# Substitutions in a nanobody against a bacterial 50S ribosomal protein L7Ae-like protein

Target sequence: MLPGEVCFFKARFSGGERRTDDRMEMLKSGASKVVGTRQVLRALKAGRLSRAYVGNDADTYIYQQVVRAAEEAGVPCVRVATMKELGMLCGVAVPAAAAGVLR

Starting nanobody, numbered sequentially along the chain: QVQLQESGGGLVQAGGSLRLSCAASRSISSFSSVNWYRQPPGMQRELVATIFSDGSTYYADSVKGRFTISRDRARNTVYLQMNSLKPEDTGVYYCNANLLIKGQGIIKDYWGQGTQVTVSS

In silico complex, binder last:
């Protein structure tokens, strides 16, 4: 009898909690954002971001650079379904591969 | 500093129309985008419509064909025309503006205090 083993699939989803955090950051008045891969990577190295974002459809090398830089900085990295959505959330008309919220 | 003030909310019957206004304390041409969000009762705030600095627009699927975002640069005002209103459109509508700080990749955002829209059946 092996109860609970078949539930591994639903218990391992980690992205939903970070999506909730994104919404709270978007609601804050005066919150500043950084947009653009180079700017995000620089800001992570300088310890200036509280949260990073990456588009799921970003180029693989860019995606991995952002995820690793965020891990090294100890900063949560939230995945956004598309770069188009991420750009829109940042208030720009163009797709964004990466973004971040400034401390 | 930037101030945003919404107006035009109120009580309206289903099928009716309202026009929301967002007046800005600085030129709306300086923003990279101006957005309307809404917060239905007991729910999280959601994006409704955007107008970008180049005049292009975006609409949430739930409002496409019924809502129109526009701007009047002379009056420093962004509008949301809401037609064919439904009870599920009820909520607090917030104006939000994004200011891109050139050269830094930094975007600051500003929020109004919100205006209530109530659609009764």
């Amino acid at each position: 009898m092996l109860p609970g083993e078949v539930c591994f699939f639903k218990a391992r989803f980690s992205g939903g909690e970070r999506r909730t955090d994104d919404r709270m950051e978007m609601l804050k008045s005066g919150a500043s954002k950084v947009v653009g891969t180079r700017q995000v990577l620089r800001a992570l190295k300088a310890g200036r971001l509280s949260r990073a974002y990456v588009g799921n459809d970003a180029d693989t090398y860019i995606y991995q650079q952002v995820v690793r830089a965020a891990e090294e900085a100890g900063v949560p990295c939230v995945r956004v379904a598309t770069m188009k959505e991420l750009g829109m959330l940042c208030g720009v008309a163009v797709p964004a591969a990466a973004a971040g919220v400034l401390r | 500093q930037v101030q945003l003030q919404e107006s035009g909310g109120g009580l309206v019957q289903a099928g009716g129309s309202l026009r929301l206004s967002c007046a800005a304390s600085r030129s709306i041409s300086s923003f990279s985008s101006v957005n309307w969000y809404r917060q239905p009762p007991g729910m999280q705030r959601e994006l409704v419509a955007t107008i970008f600095s180049d005049g292009s627009t975006y609409y949430a699927d739930s409002v496409k064909g019924r809502f129109t975002i526009s701007r009047d640069r002379a009056r420093n005002t962004v509008y949301l025309q809401m037609n064919s209103l439904k009870p599920e459109d009820t909520g607090v509508y917030y104006c939000n503006a994004n200011l891109l700080i050139k050269g830094q990749g930094i975007i600051k955002d500003y929020w109004g205090q919100g205006t209530q829209v109530t659609v009764s059946s």

All structures and binding effects described here were computed rather than measured.

## I107V

I107V, in the binder's CDR3, was predicted to improve binding and became the best design so far. Valine kept the backbone hydrogen bond to target strand residue K33 but gave up isoleucine's packing against target V35 and C90, while binder W111 lost contact with target S29. These losses did not explain the gain.

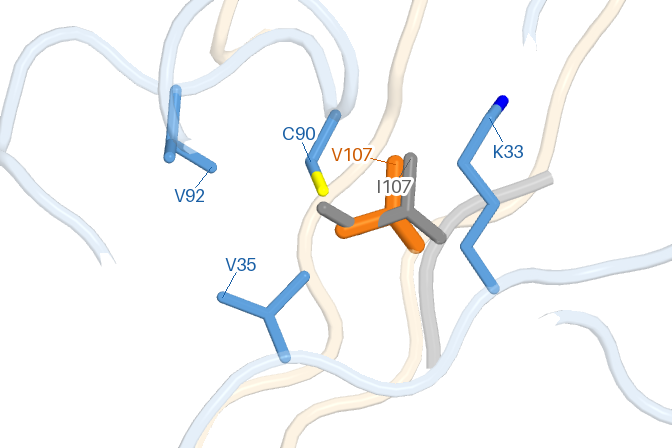
I107V near target K33, V35, C90 and V92, with the old side chain gray, the new one orange and target residues blue. The close-ups each come from a single predicted structure, whose polar contacts are dashed; some don't hold up in repeat predictions, and the text doesn't count them.

## S33I/L100V/D109S

With S33I/L100V/D109S, the modelled interaction got weaker than in the I107V design, which was retained. In CDR1, isoleucine still packed against target G91 but could not make serine's hydrogen bond. In CDR3, V100 grazed target V92 as leucine had, and S109 lost the salt bridge to target K33. The binder shifted, separating its F52 from target V92 and its Y58 from target M88. No single substitution could be blamed.

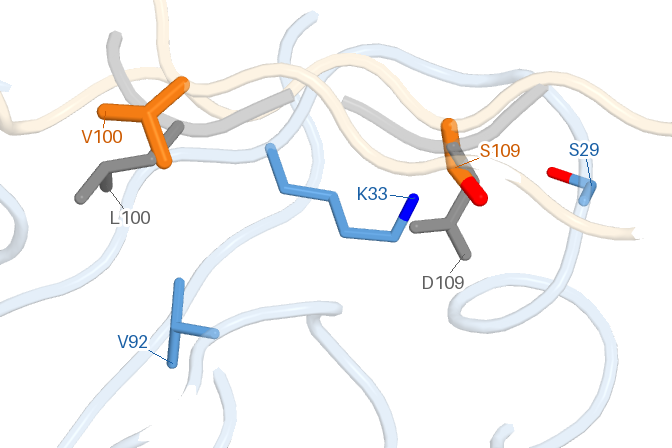
D109S and L100V near target S29, K33 and V92, with the old binder laid onto the new pose.

## D109S

D109S alone left predicted binding essentially unchanged and was not kept. Serine replaced the salt bridge to target K33 with glancing contacts to target G30, A31 and K33. The charge pair therefore seemed dispensable, as can happen when water competes for both partners.

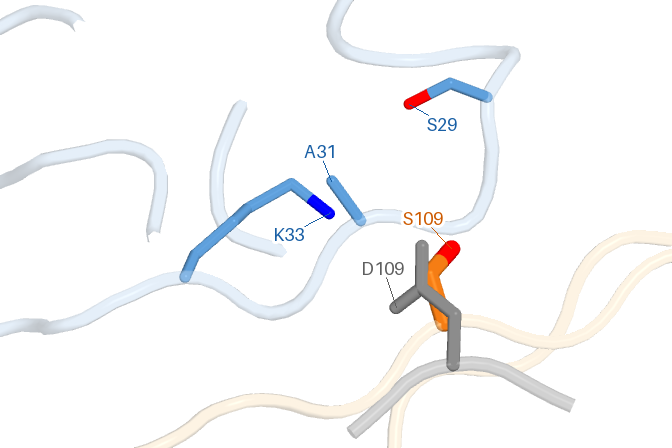
D109S beside target S29, A31 and K33.

## G103H/Q104V/I106D

The predicted effect of G103H/Q104V/I106D was strongly negative, and the mutant was dropped. Binder G103 and Q104 had only brushed target Q39, whereas I106 had packed against target L102. The mutant could not be placed reliably on the target. Losing glycine's flexibility or putting a charge beside leucine might each have contributed.

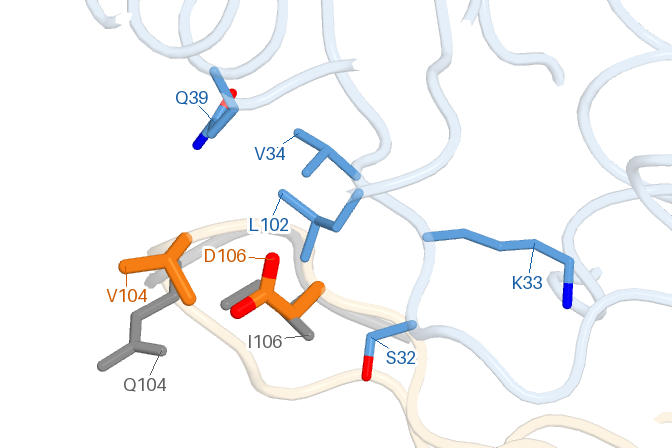
I106D and Q104V laid onto the earlier pose, near target S32, K33, V34, Q39 and L102.

## Y58K

Y58K, in CDR2, was predicted to impair binding severely and was discarded. Tyrosine had packed against M88 in a target helix, and with lysine no dependable complex emerged. A flexible, charged side chain was probably a poor substitute for an aromatic ring against methionine.

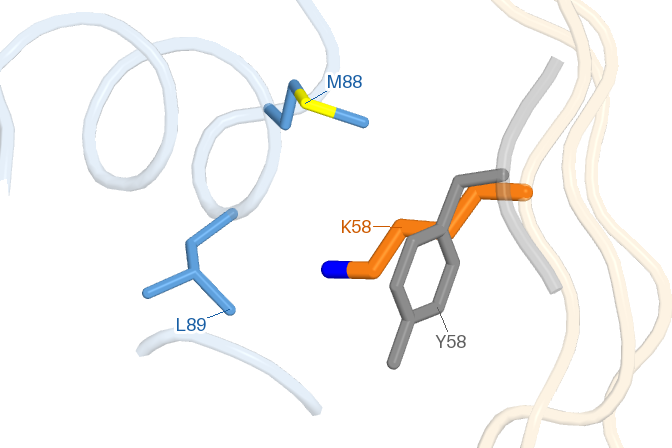
Y58K beside target M88 and L89.

## D109Y

D109Y made the modelled interaction much weaker, so the I107V design stayed. The salt bridge to target K33 was no longer possible, and the binder's placement became uncertain. Since serine had removed the same charge harmlessly, the large, rigid ring was the likelier problem.

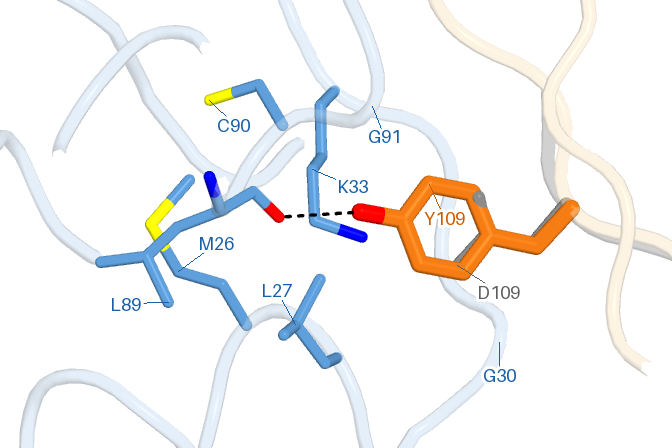
D109Y with target M26, L27, G30, K33, L89, C90 and G91.

## I106T

For I106T, the predicted effect was negative, and it was not adopted. Isoleucine had packed against target L102, but the smaller, more polar threonine found no lasting partner. The binder moved, bringing its framework Y37 against target S29 and G30 and its W111 against G30. These additions apparently did not make up for the lost hydrophobic contact.

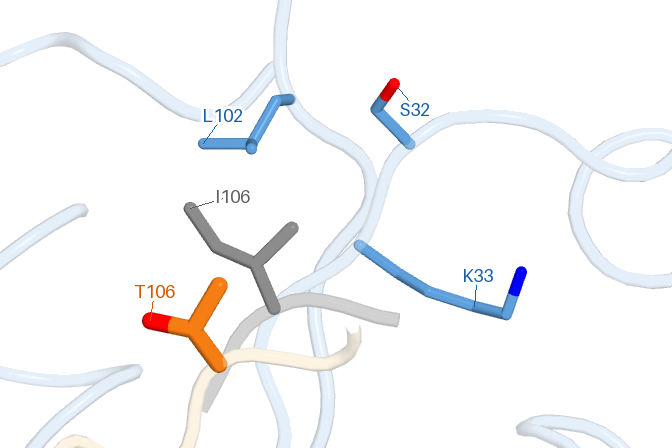
I106T near target S32, K33 and L102.

## D109L

D109L had a neutral predicted effect and was not carried forward. Leucine traded the salt bridge to target K33 for packing along target loop residues G30, A31 and S32. As the pose shifted, binder Y37 met target S29 and binder L100 packed against target V92, while binder I106 left target L102. Gains and losses seemed to cancel.

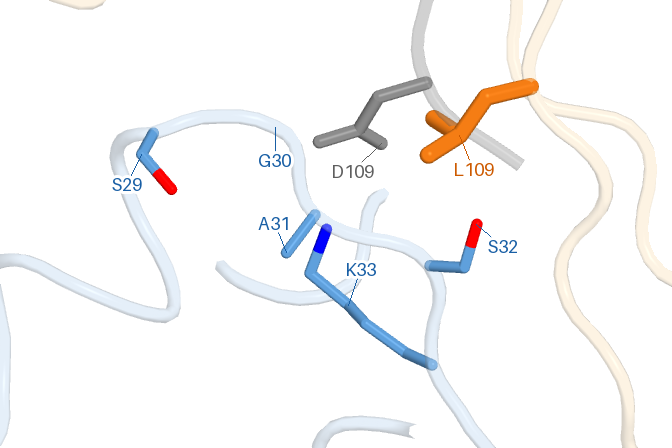
D109L alongside target S29, G30, A31, S32 and K33.

## S33N

S33N was predicted to impair binding greatly and was set aside. Binder S33 had packed against target G91 and hydrogen-bonded to its backbone, whereas the mutant had no well-defined binding position. Asparagine can also form hydrogen bonds, but its longer amide may have had the wrong geometry for this close approach.

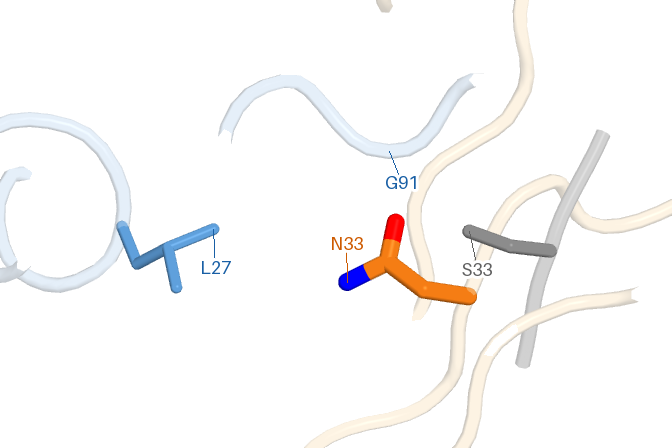
S33N near target L27 and G91.

## S33I/K108R/D109S

With S33I/K108R/D109S, the modelled interaction got much stronger, and this mutant, still carrying I107V, became the best design so far. Binder I33 kept the packing against target G91 without the hydrogen bond, and R108 skimmed target S32 as lysine had. Binder S109 gave up the salt bridge to target K33, but hydrogen-bonded to the target G30 backbone, packed against target A31 and S32, and bonded to that serine through its own backbone.

The pose also shifted. Binder Y37 gained hydrogen bonds to the backbone of target L27 and G30, and binder S32 packed against target G91. Binder F52 left target V92 and A93, and binder Y58 left target M88. This fuller pairing with the target's backbone plausibly explained the gain. Credit belonged to the combination, since D109S alone had been neutral and S33I/D109S with L100V had been unfavorable.

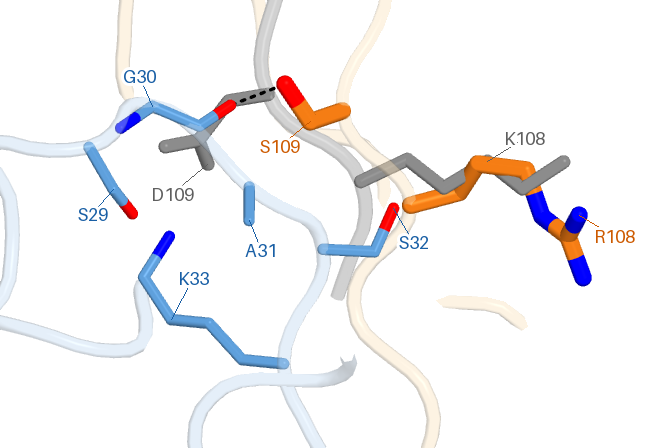
D109S and K108R beside target S29, G30, A31, S32 and K33.

## N96G

The predicted effect of N96G was strongly negative, leaving the best design so far in place. In CDR3, asparagine had hydrogen-bonded to the backbone of target G30. Glycine removed that side chain and may have loosened the loop, and the mutant yielded no trustworthy complex.

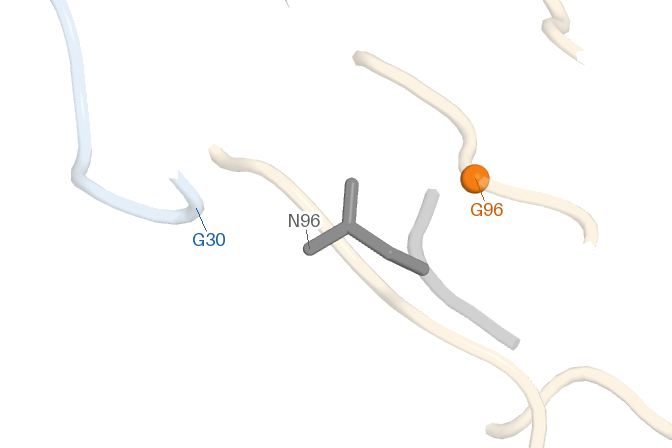
N96G next to target G30.

## V107D

V107D was predicted to impair binding sharply, so valine stayed. Binder V107 had paired backbone to backbone with target K33, but the mutant's position was unresolved. Aspartate favors extended strands less than valine or isoleucine does, and its charge may have been unwelcome near target V35 and C90.

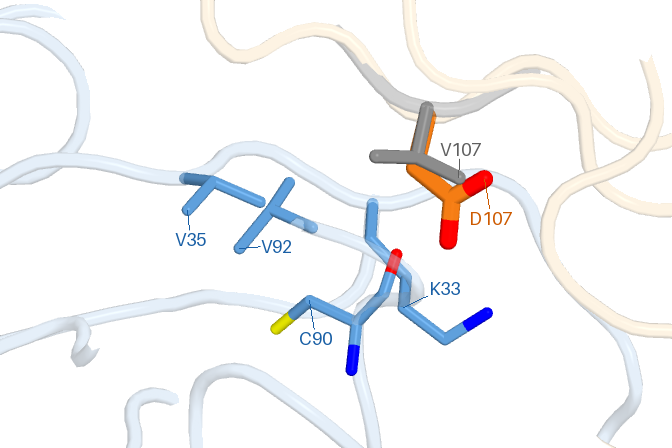
V107D laid onto the earlier pose, near target K33, V35, C90 and V92.

## I33T/Y58I/I106D

I33T/Y58I/I106D weakened the modelled interaction greatly and was rejected. Binder I33 had packed against target G91, Y58 now lay against target M24, and I106 only grazed target K33. The substitutions made positions 33 and 106 more polar and removed a ring at 58, but without a reliable pose their effects could not be separated.

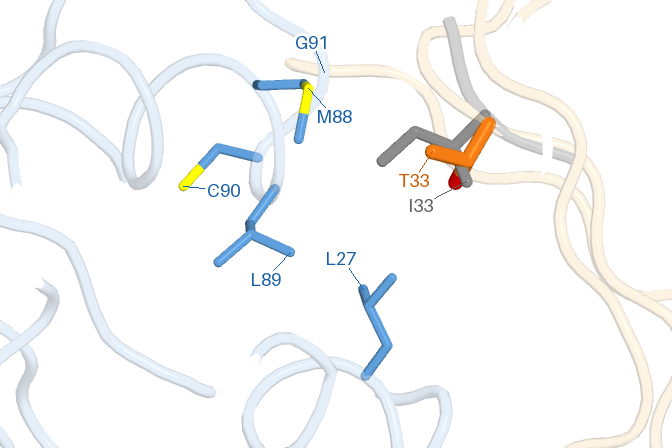
I33T laid onto the earlier pose, near target L27, M88, L89, C90 and G91.

## N35Y/Y58F/G103N

For N35Y/Y58F/G103N, the predicted effect was very negative, and none was kept. Binder N35, in CDR1, had lightly touched target L27, Y58 had packed against target M24, and G103 had no regular partner. No convincing complex formed in the prediction. Crowding at position 35 was one possible cause, though the lost hydroxyl or glycine could also have mattered.

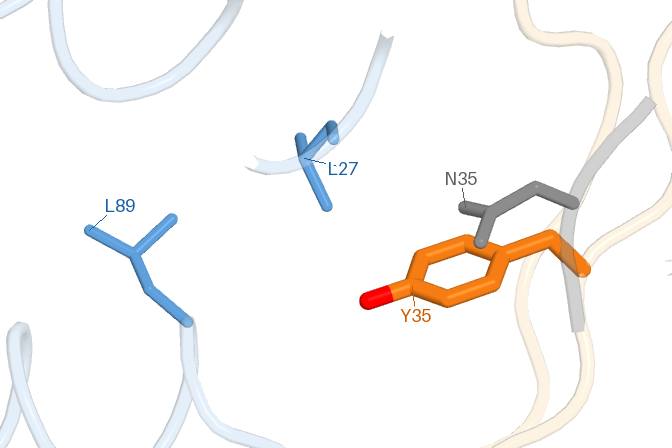
N35Y near target L27 and L89.

## R108S

R108S made the modelled interaction far weaker, and arginine was retained. The mutant lacked a dependable pose, although binder R108 had made only a marginal contact with target S32. That contact did not explain so large a loss. Arginine's length or charge may have supported the CDR3 conformation.

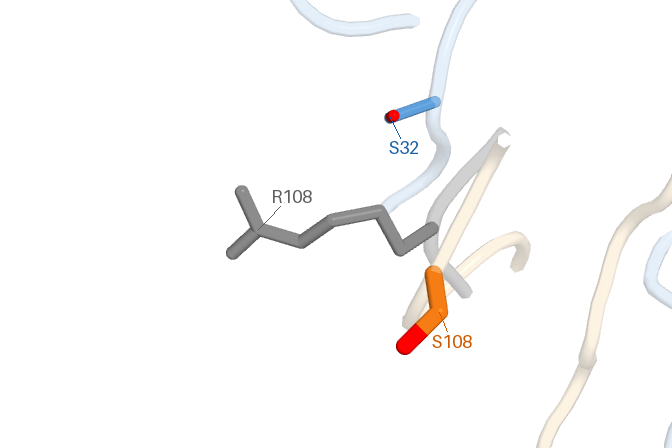
R108S laid onto the earlier pose, beside target S32.

## V34T/Q104Y/G105D

V34T/Q104Y/G105D was predicted to impair binding heavily and was not kept. Binder position 34 made no sustained target contact before or after, and Y104 lost glutamine's faint contact with target Q39. Binder D105 preserved the backbone hydrogen bond to target V35 and added packing against target V35 and Q39. Elsewhere, binder Y37 lost its hydrogen bond to target G30, and binder L47 and T50 left target M24. These losses may have outweighed the local gain.

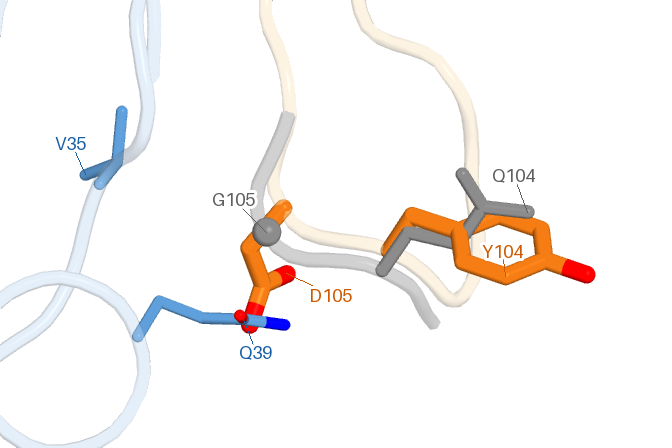
G105D and Q104Y near target V35 and Q39.

## N96D

N96D had a strongly negative predicted effect, and asparagine stayed. Its hydrogen bond to the target G30 backbone gave way to an uncertain binding position. Aspartate is similar in size but cannot donate a side-chain hydrogen bond. Together with N96G, this suggested that the site needed a donor.

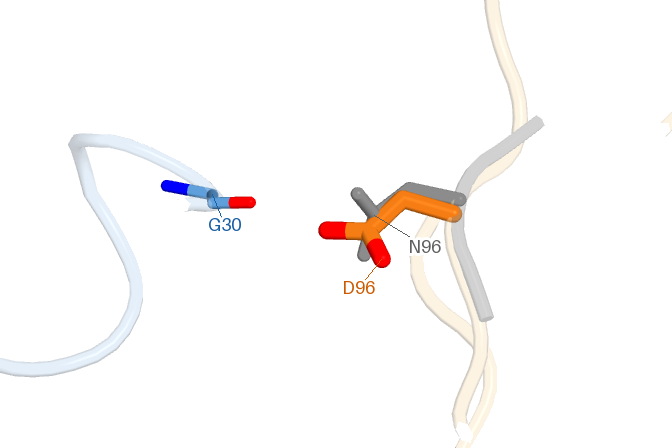
N96D laid onto the earlier pose, next to target G30.

## S32F

With S32F, the modelled interaction got much weaker, and the mutant was discarded. Binder S32 had nestled against target G91 and hydrogen-bonded to its backbone. Phenylalanine, which gave no credible pose, lacked the hydroxyl and was probably too large for the space.

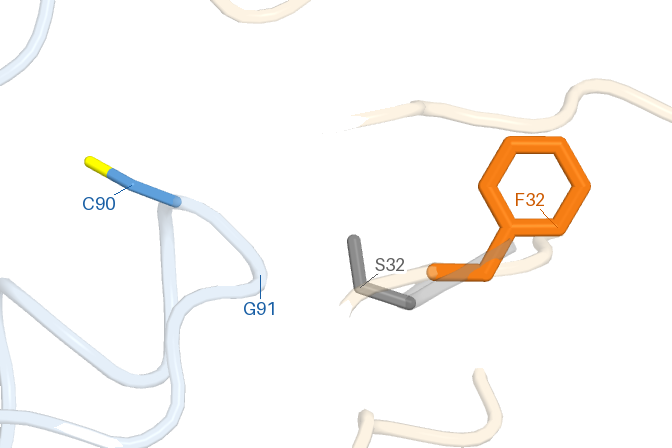
S32F beside target C90 and G91.

## T50M/F52Y/G103M

T50M/F52Y/G103M was predicted to impair binding severely and was dropped. In CDR2, T50 had packed against target M24, and F52 against target M24, L27, M88 and L89, while binder G103 had no consistent contact. The mutant could not be positioned with confidence. Extra bulk or a hydroxyl may have disturbed this hydrophobic patch, but no substitution was tested separately.

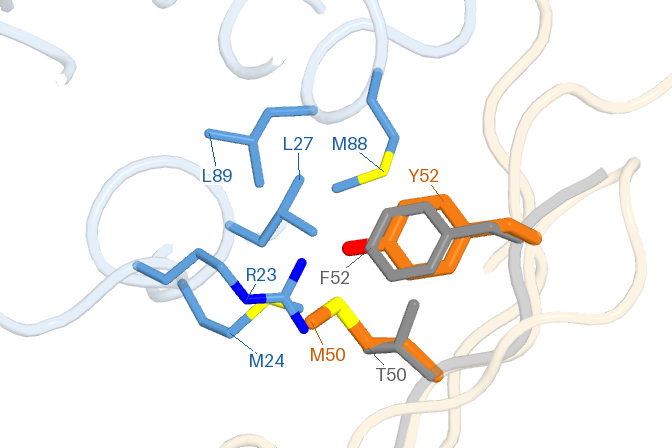
F52Y and T50M laid onto the earlier pose, near target R23, M24, L27, M88 and L89.

## The best design and the target's preferences

The best design overall carried S33I/I107V/K108R/D109S and was predicted to bind far better than the starting nanobody, with a confidently modelled interface.

Its sequence: QVQLQESGGGLVQAGGSLRLSCAASRSISSFSIVNWYRQPPGMQRELVATIFSDGSTYYADSVKGRFTISRDRARNTVYLQMNSLKPEDTGVYYCNANLLIKGQGIVRSYWGQGTQVTVSS

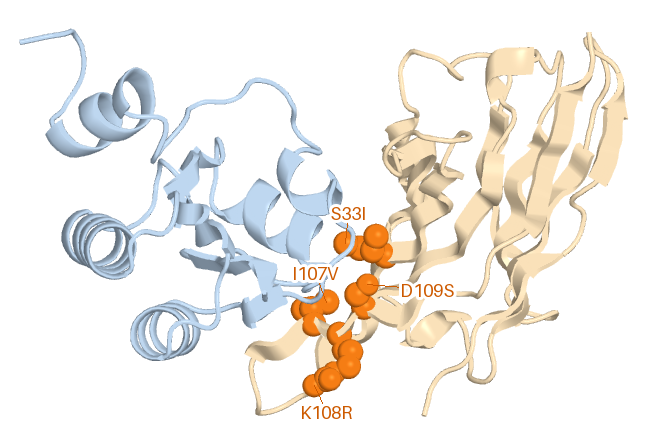
The whole final complex, with the target pale blue, the binder pale orange and side chains that differ from the start shown as orange spheres.

The predictions favored a binder that paired with the target's exposed backbone. Binder G105 and V107 bonded to the strand at target V35 and K33, with valine preferred at 107. Around target L27 and G30, the favored design offered hydrogen-bond donors from Y37, N96 and S109. Against target G91, it placed a small hydroxyl side chain at binder position 32 and, in combination with R108 and S109, isoleucine at 33.

Hydrophobic packing completed the interface. Binder F52 covered target M24, L27, M88 and L89, binder L47, T50 and Y58 also rested on M24, and binder L100 met target V92.

The predictions argued against large rings at binder positions 32 and 109, asparagine at 33, lysine at 58, glycine or aspartate at 96, aspartate at 107, serine at 108 and, in the earlier pose, threonine at 106. They did not require a salt bridge to target K33.